Designing a nanobody against a VapC family toxin

A glutamate on a helix of the target, a bacterial VapC family toxin from a type II toxin-antitoxin system, is cradled by the backbone of the starting nanobody's CDR2 loop. All structures and binding effects described here are computed, and would need confirming by experiment.

Target sequence: MRKVLIDTNMYSAFKRGNKDIVSAFQHIDYIGINIVVLAELYAGFKGSKKENSNRIELESFINSPRVHFINNDMDTADFYAQIFNSLKKKGTPIPTNDIWIAASALQNGLALFTLDKHFQYVDGLILK

Starting nanobody: EVQLLESGGGLVQPGGSLRLSCAASGRTFNILAMGWFRQAPGKGREFVATILRFLGTTYYGDSVKGRFTISRDNSKNTAYLQMNSLRAEDTAVYYCAALTKPTDDIDSPASYDYWGQGTQVTVSS

Folding the sequences together gives this model.
Amino acid sequence: MRKVLIDTNMYSAFKRGNKDIVSAFQHIDYIGINIVVLAELYAGFKGSKKENSNRIELESFINSPRVHFINNDMDTADFYAQIFNSLKKKGTPIPTNDIWIAASALQNGLALFTLDKHFQYVDGLILK
Amino acid sequence: EVQLLESGGGLVQPGGSLRLSCAASGRTFNILAMGWFRQAPGKGREFVATILRFLGTTYYGDSVKGRFTISRDNSKNTAYLQMNSLRAEDTAVYYCAALTKPTDDIDSPASYDYWGQGTQVTVSS
Repeated sequence: MRKVLIDTNMYSAFKRGNKDIVSAFQHIDYIGINIVVLAELYAGFKGSKKENSNRIELESFINSPRVHFINNDMDTADFYAQIFNSLKKKGTPIPTNDIWIAASALQNGLALFTLDKHFQYVDGLILK
Repeated sequence: EVQLLESGGGLVQPGGSLRLSCAASGRTFNILAMGWFRQAPGKGREFVATILRFLGTTYYGDSVKGRFTISRDNSKNTAYLQMNSLRAEDTAVYYCAALTKPTDDIDSPASYDYWGQGTQVTVSS
């Protein structure tokens, strides 16, 4: 799959220079990053002496031609509700922010590139 | 190369307002932030404000917080500085600057790779 959405941990692993992840990114034509991931990154940047450089590094990443910012909308909310209820019925809850990220991936027809195995419980979500 | 062109300076009475513009041209794709520094006679360059290009995060020098507002229009590669409630101590040459690399020192002139020629702002009764 040449089009993906990434989560917060995948961004962090890429920035740390994980060789397998950096190599995988070289073959991806479209990298989506959702507003919820930005919120998590900003929260992590707060209080750090590197907050400014971290924000500017994120600015540089998003300015890349392959990287696309994806906001939430009314349709995202509907996907969220479907995922939430499906996971509840299965007894496999995941963190709320991860439900938003999964909803964004389904809404936009993107595979999710993640290190987090609990996304496997989301029906219809393709994992890279 | 990036070229920066400032405009909008002039003479204004205390309490007045001015709006500065800085248009970027050339190889602008590497610009991560645009901002303003000012230099009064006999002084070093003082940080005024900076805005991140895509994410829109703003930073202000302590002496201008609440009075100055930085904004941008990415379709024109232009940053704007709205200066309200101007005071005599705001009198300076205002320089536009562009930042192309991550830094922890957003308020340091050394962090900025490209500079305009400056525009004079004079606040006098």

Numbering runs sequentially along each chain, without an antibody scheme. The glutamate is target E59. Nearby, the binder's L32, L99 and P102 gather around target I56, while CDR3 reaches the start of the helix at target K50 to S53.

Step 1 makes the binder changes I31V+L32R+T57Y+D104G. In CDR1, I31 has no steady contact and L32 lies against target I56, E59 and S60. T57 in CDR2 hydrogen-bonds to target R55, and D104 in CDR3 engages target K50 by a salt bridge and the S53 backbone by a hydrogen bond. The variant is far inferior by the score. It cannot be placed reliably, and no single change can be blamed.

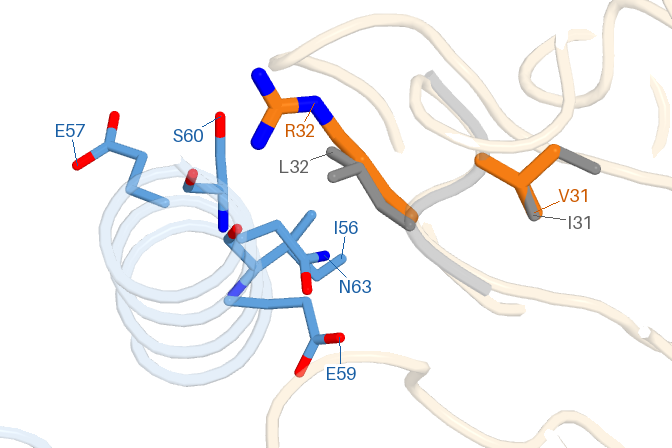
Binder L32R+I31V near target I56, E59 and S60, with old side chains gray, new ones orange and target residues blue. Each close-up shows one of several predicted models, with close polar atoms joined by dashes; a bond that most other predictions lack is treated as absent in the text.

Step 2 tries L55V+Y59F+P102T+D104N on the starting design. Besides altering D104, it replaces L55, which rests on target L58, E59 and I62; Y59, on target N52; and P102, on target I56 and E57. This is predicted to diminish binding greatly, with no dependable pose to show why.

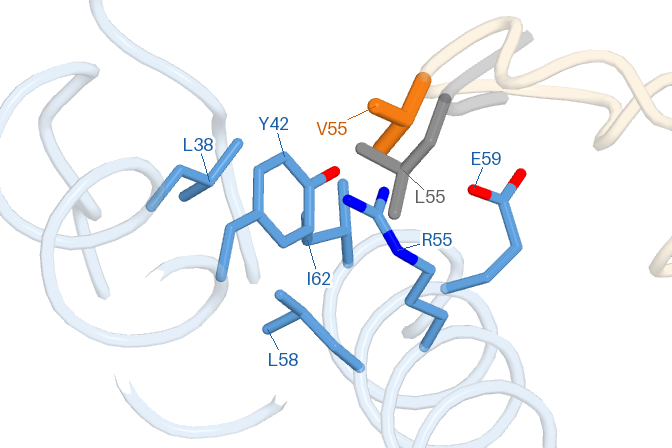
Binder L55V beside target L58, E59 and I62.

Step 3, I31P+L55I+T57V+P102L, changes the unengaged I31 and the residues meeting target I62, R55 and I56, respectively. By the score it is much inferior. Its placement is too uncertain to interpret, and the starting design remains the current lead.

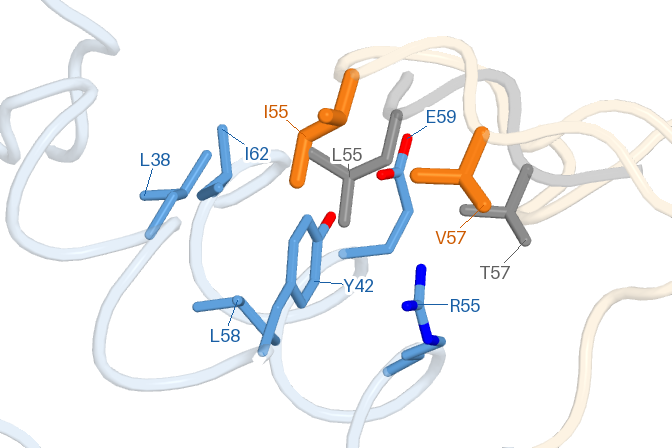
Binder L55I+T57V with target R55, L58 and I62.

Step 4 is D104E alone, lengthening the acid that pairs with target K50. It is predicted to boost binding greatly and becomes the current lead. E104 still lies against K50, but trades the salt bridge for hydrogen bonds spanning the target's E51, N52 and S53 backbone and the S53 side chain. Its own backbone bonds to target N52. The extra methylene probably lets the carboxylate cap the start of the helix, where backbone NH groups lack partners.

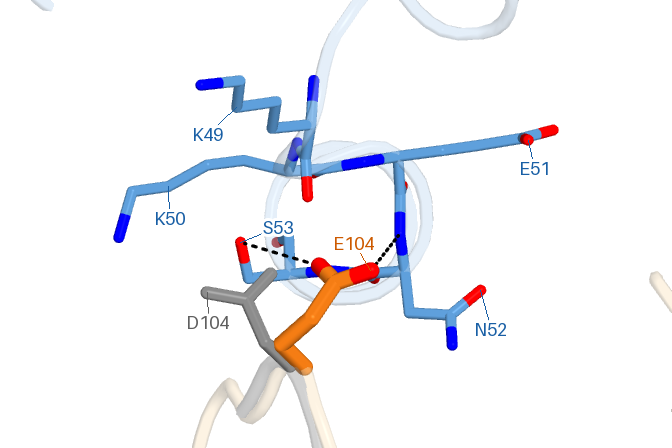
Binder D104E among target K50, E51, N52 and S53.

Step 5, T57F, replaces a threonine that both touches and hydrogen-bonds to target R55. The two designs are about level by the score, so threonine stays. F57 rests against R55, and ring packing may make up for the lost bond.

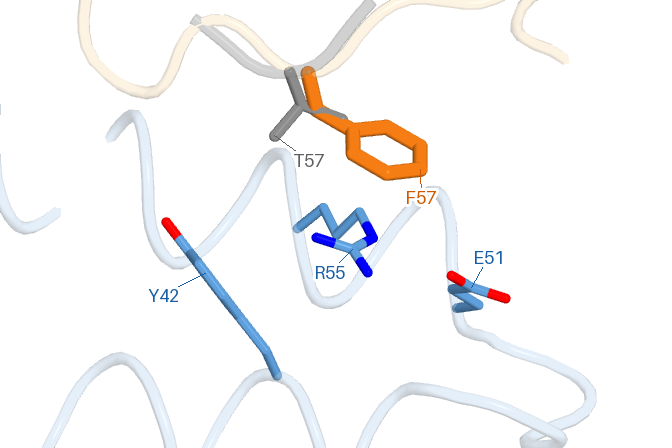
Binder T57F near target Y42, E51 and R55.

Step 6, E104P, replaces the glutamate bonded to target E51, N52 and S53. The result is far inferior by the score. P104 only grazes target S53, and binder L32 and P102 leave target I56, although binder I106 moves onto it. Proline has neither a carboxylate nor a backbone NH, which likely undoes the anchor.

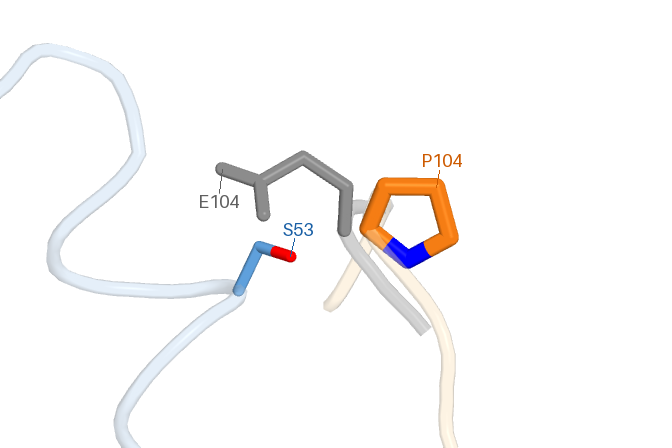
Binder E104P beside target S53.

Step 7 combines L55Y+I106Y. L55 sits against target L58 and E59, while I106 in CDR3 brushes target N52 and I56. The pair is predicted to diminish binding sharply and yields no trustworthy pose. Crowding by either ring is possible but unproven.

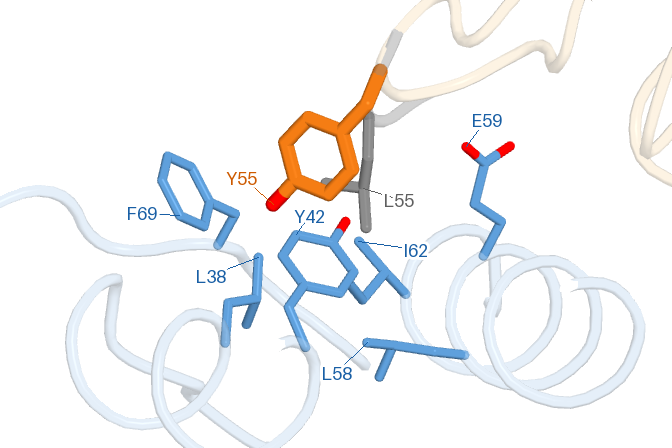
Binder L55Y with target L38, Y42, L58 and I62.

Step 8 is N30G+F54I. N30 in CDR1 has no steady partner, and F54 in CDR2 lies on target I62 and N63, its backbone bonded to E59. Superior by the score, this becomes the current lead. I54 keeps those contacts and adds packing against target E59, while G30 skims target N63 and binder R53 gains a hydrogen bond to it. Smaller residues may let the loops settle closer, though the credit cannot be divided.

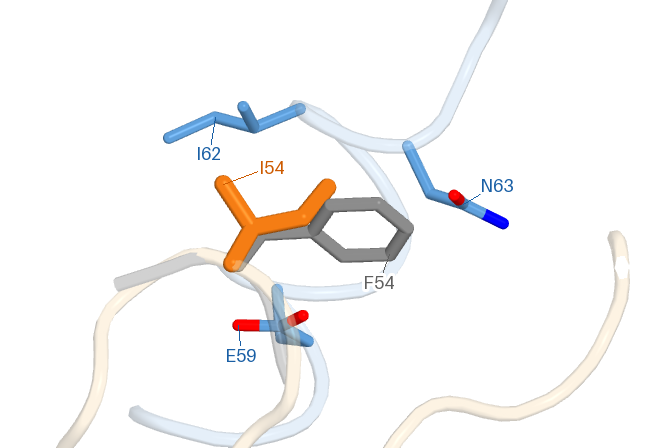
Binder F54I against target E59, I62 and N63.

Step 9, E104D, shortens the side chain bonded to target N52 and S53. The reversal is predicted to diminish binding greatly. Aspartate regains the salt bridge to target K50 and still bonds to S53, but loses the target backbone, and binder L32 slips off target I56. Reach appears to matter more than charge pairing.

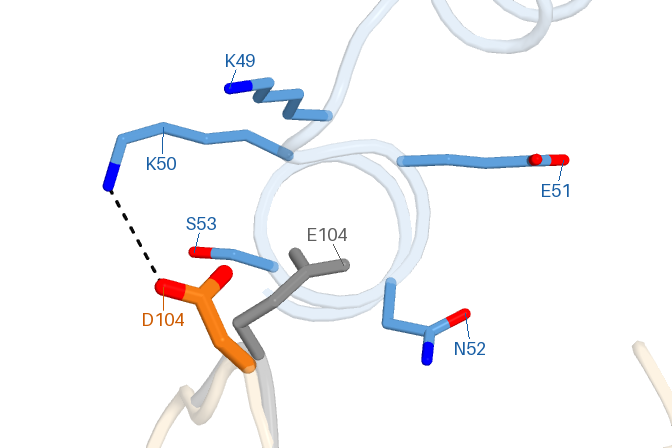
Binder E104D near target K50, N52 and S53.

Step 10 brings F29S+T57F+I106V+D113A. F29 in CDR1 touches target P65 and bonds through its backbone to N63, T57 bonds to target R55, I106 brushes target N52 and I56, and D113 in CDR3 has no steady contact. The set is predicted to boost binding and is carried forward. S29 keeps the backbone bond, F57 lies on target R55, V106 settles against target N52, and binder L99 meets target I56. Since T57F alone was neutral earlier, the gain probably involves the other changes.

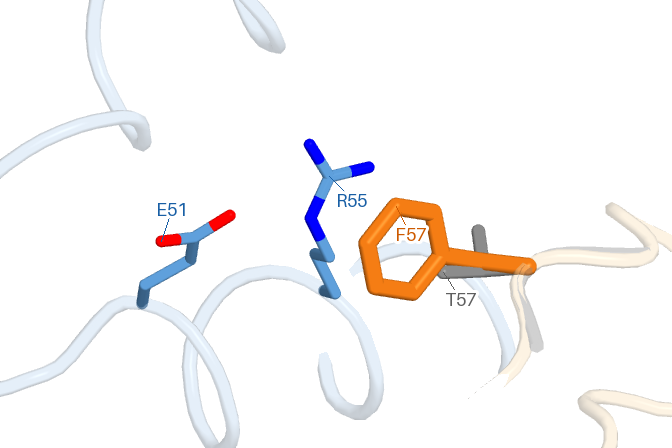
Binder T57F beside target E51 and R55.

Step 11, R53Y+F57L, alters the arginine bonded to target E59 and N63 and the ring on target R55. It is far inferior by the score. Y53 keeps only the backbone bond to E59, L57 still touches R55, and binder L52 loses target E59. These modest shifts do not clearly explain so large a drop.

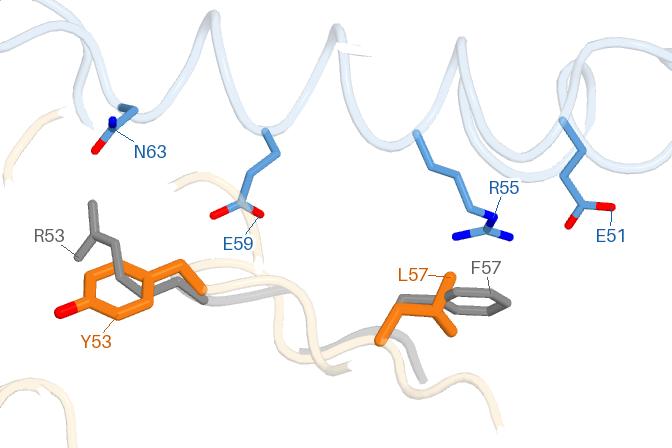
Binder R53Y+F57L with target R55, E59 and N63.

Step 12 is L32N+L55M. L32 spans target I56, E59, S60 and N63, and L55 covers target L58, E59 and I62. Together the changes are predicted to diminish binding heavily. N32 gives up I56 and N63, M55 exchanges L58 for target L38, and binder R53 loses its N63 bond. Lost hydrophobic packing may outweigh the hydrogen bonds gained at target E51 and N52.

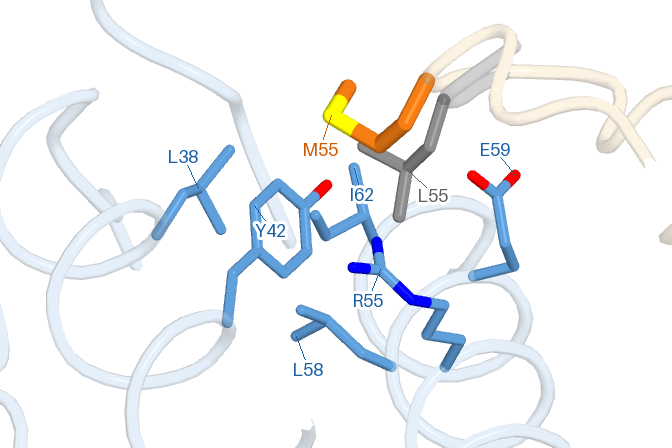
Binder L55M among target L38, L58 and I62.

Step 13, R53F, removes the side chain that bonds to target N63. Predicted binding is essentially unchanged, and arginine stays. F53 retains the backbone bond to target E59, so the N63 bond seems dispensable. That points to F57L, the tyrosine hydroxyl or their combination as the trouble in step 11.

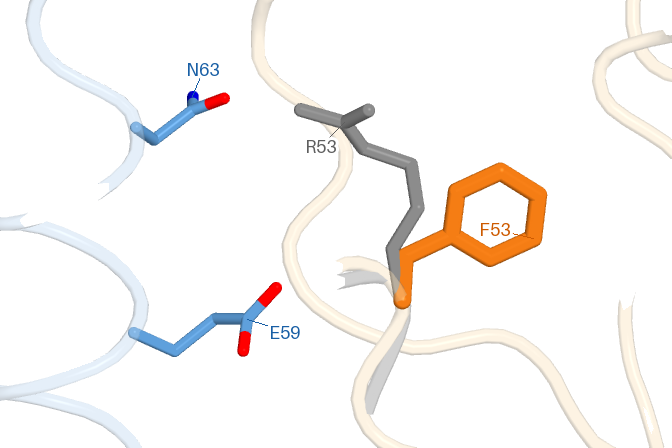
Binder R53F near target E59 and N63.

Step 14 makes S29D+G30F+F57M+V106A. S29 and G30 sit by target N63, F57 on target R55 and V106 on target N52. By the score the variant is much inferior. The N63 and R55 contacts persist, but A106 leaves N52, and binder L32 and P102 lose target I56, suggesting that the binder shifts on the helix.

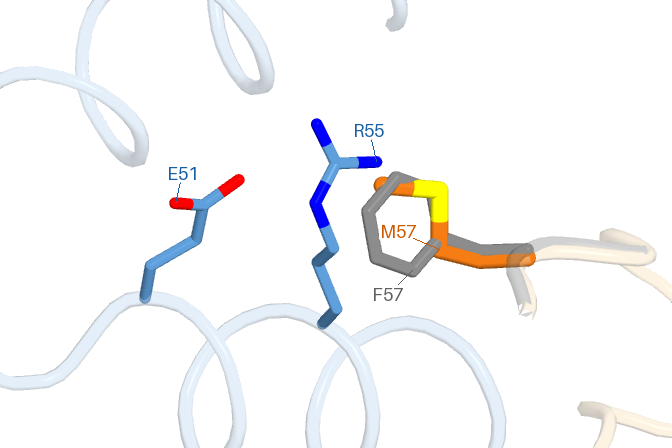
Binder F57M beside target E51 and R55.

Step 15, L55I+T103A, changes the leucine on target L58, E59 and I62 and the CDR3 threonine bonded backbone to backbone with target S53. This is predicted to diminish binding greatly. I55 trades packing on E59 for target Y42, A103 loses the S53 bond, and binder L32 and P102 again leave target I56. Either change could be responsible.

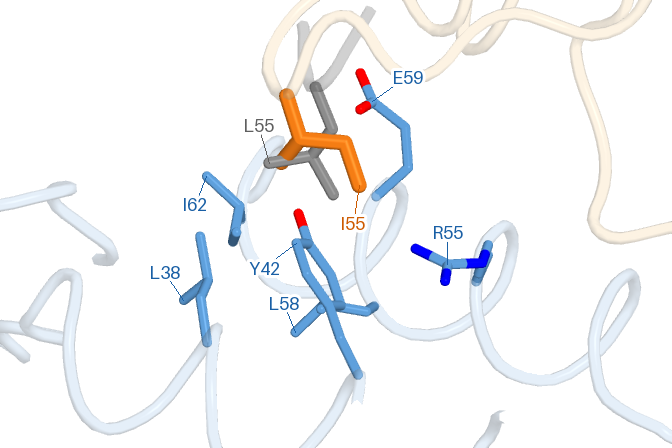
Binder L55I with target Y42, L58 and I62.

Step 16, T103Y, changes only that partner of target S53. It proves far inferior by the score. Y103 lies on target E57 without the backbone bond, and binder L32 and P102 come off target I56 as V106 moves onto it. The large ring probably repositions CDR3.

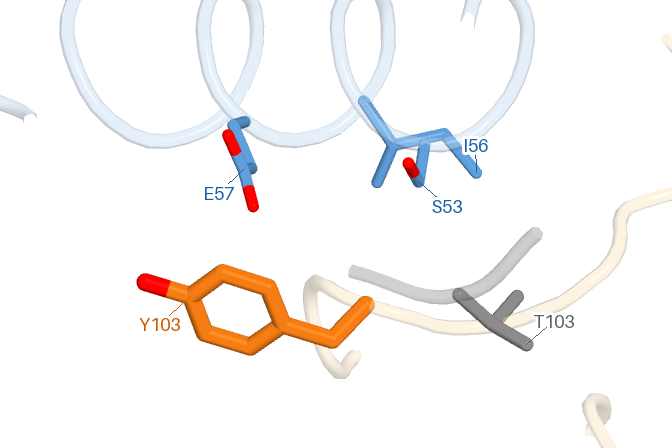
Binder T103Y near target S53, I56 and E57.

Step 17, I54L, swaps the isoleucine on target E59, I62 and N63 for its isomer. The result is comparable by the score, and isoleucine stays. Leucine makes the same contacts, so branching seems unimportant here.

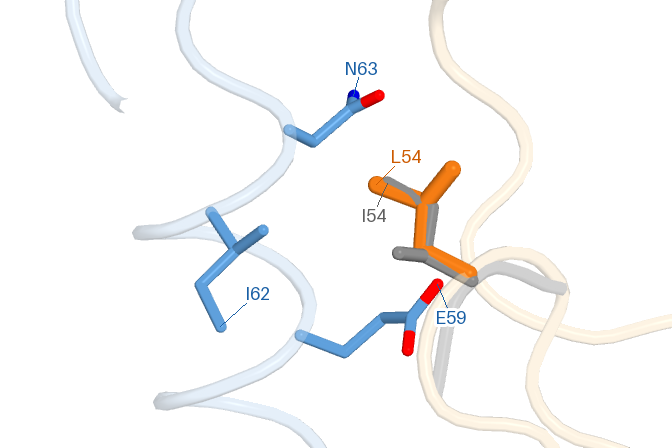
Binder I54L against target E59, I62 and N63.

Step 18 is L32F+I54F+L55P+T103S, altering the leucine over target I56, CDR2 residues that grip target E59, and the threonine at target S53. The combination is predicted to diminish binding severely, and no reliable pose emerges. Proline would remove a backbone NH that likely binds E59, but its effect is not isolated.

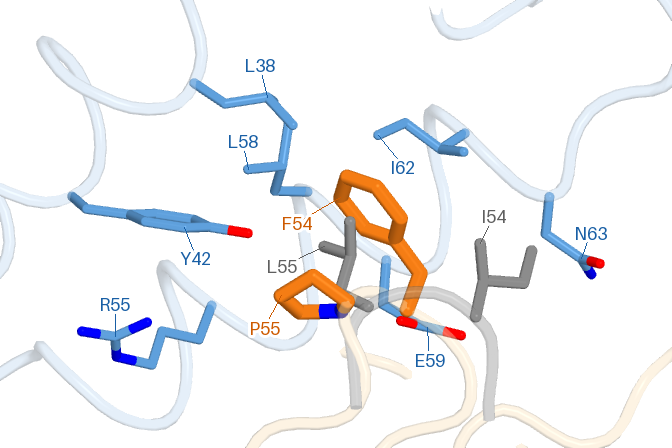
Binder I54F+L55P with target L58, E59, I62 and N63.

The best design is that of step 10, which carries F29S+N30G+F54I+T57F+D104E+I106V+D113A. It is far superior to the start by the score, and its interface is predicted with confidence.

Final nanobody: EVQLLESGGGLVQPGGSLRLSCAASGRTSGILAMGWFRQAPGKGREFVATILRILGFTYYGDSVKGRFTISRDNSKNTAYLQMNSLRAEDTAVYYCAALTKPTEDVDSPASYAYWGQGTQVTVSS

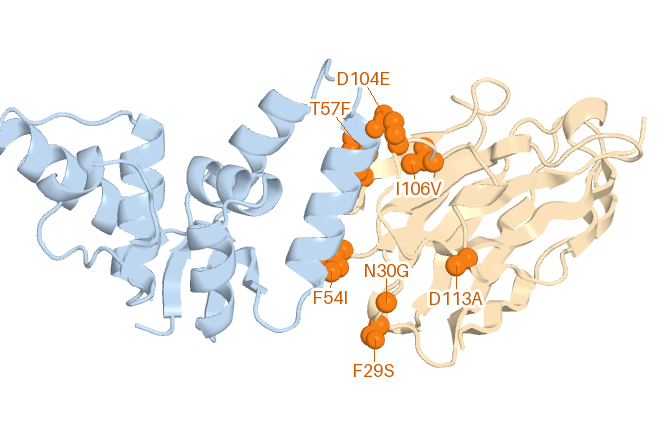
The final complex, with the target pale blue, the binder pale orange and side chains that differ from the start as orange spheres.

The predictions favor a binder that holds this helix along its length. At its start, around target N52 and S53, they favor glutamate at binder position 104 for its reach to the backbone, with T103 alongside. In the middle, they favor hydrophobic cover of target I56 by binder L32, L99 and P102. Farther along, the backbone of binder positions 53 to 55 grips target E59. Position 53 accepts arginine or phenylalanine, 54 isoleucine or leucine, and 57, facing target R55, threonine or phenylalanine.

The predictions argue against aspartate or proline at binder position 104, tyrosine at 103, and changes that draw L32 off target I56. Binder L32 and L55 are best kept as leucines: every variant replacing them is far inferior by the score, although neither was changed alone.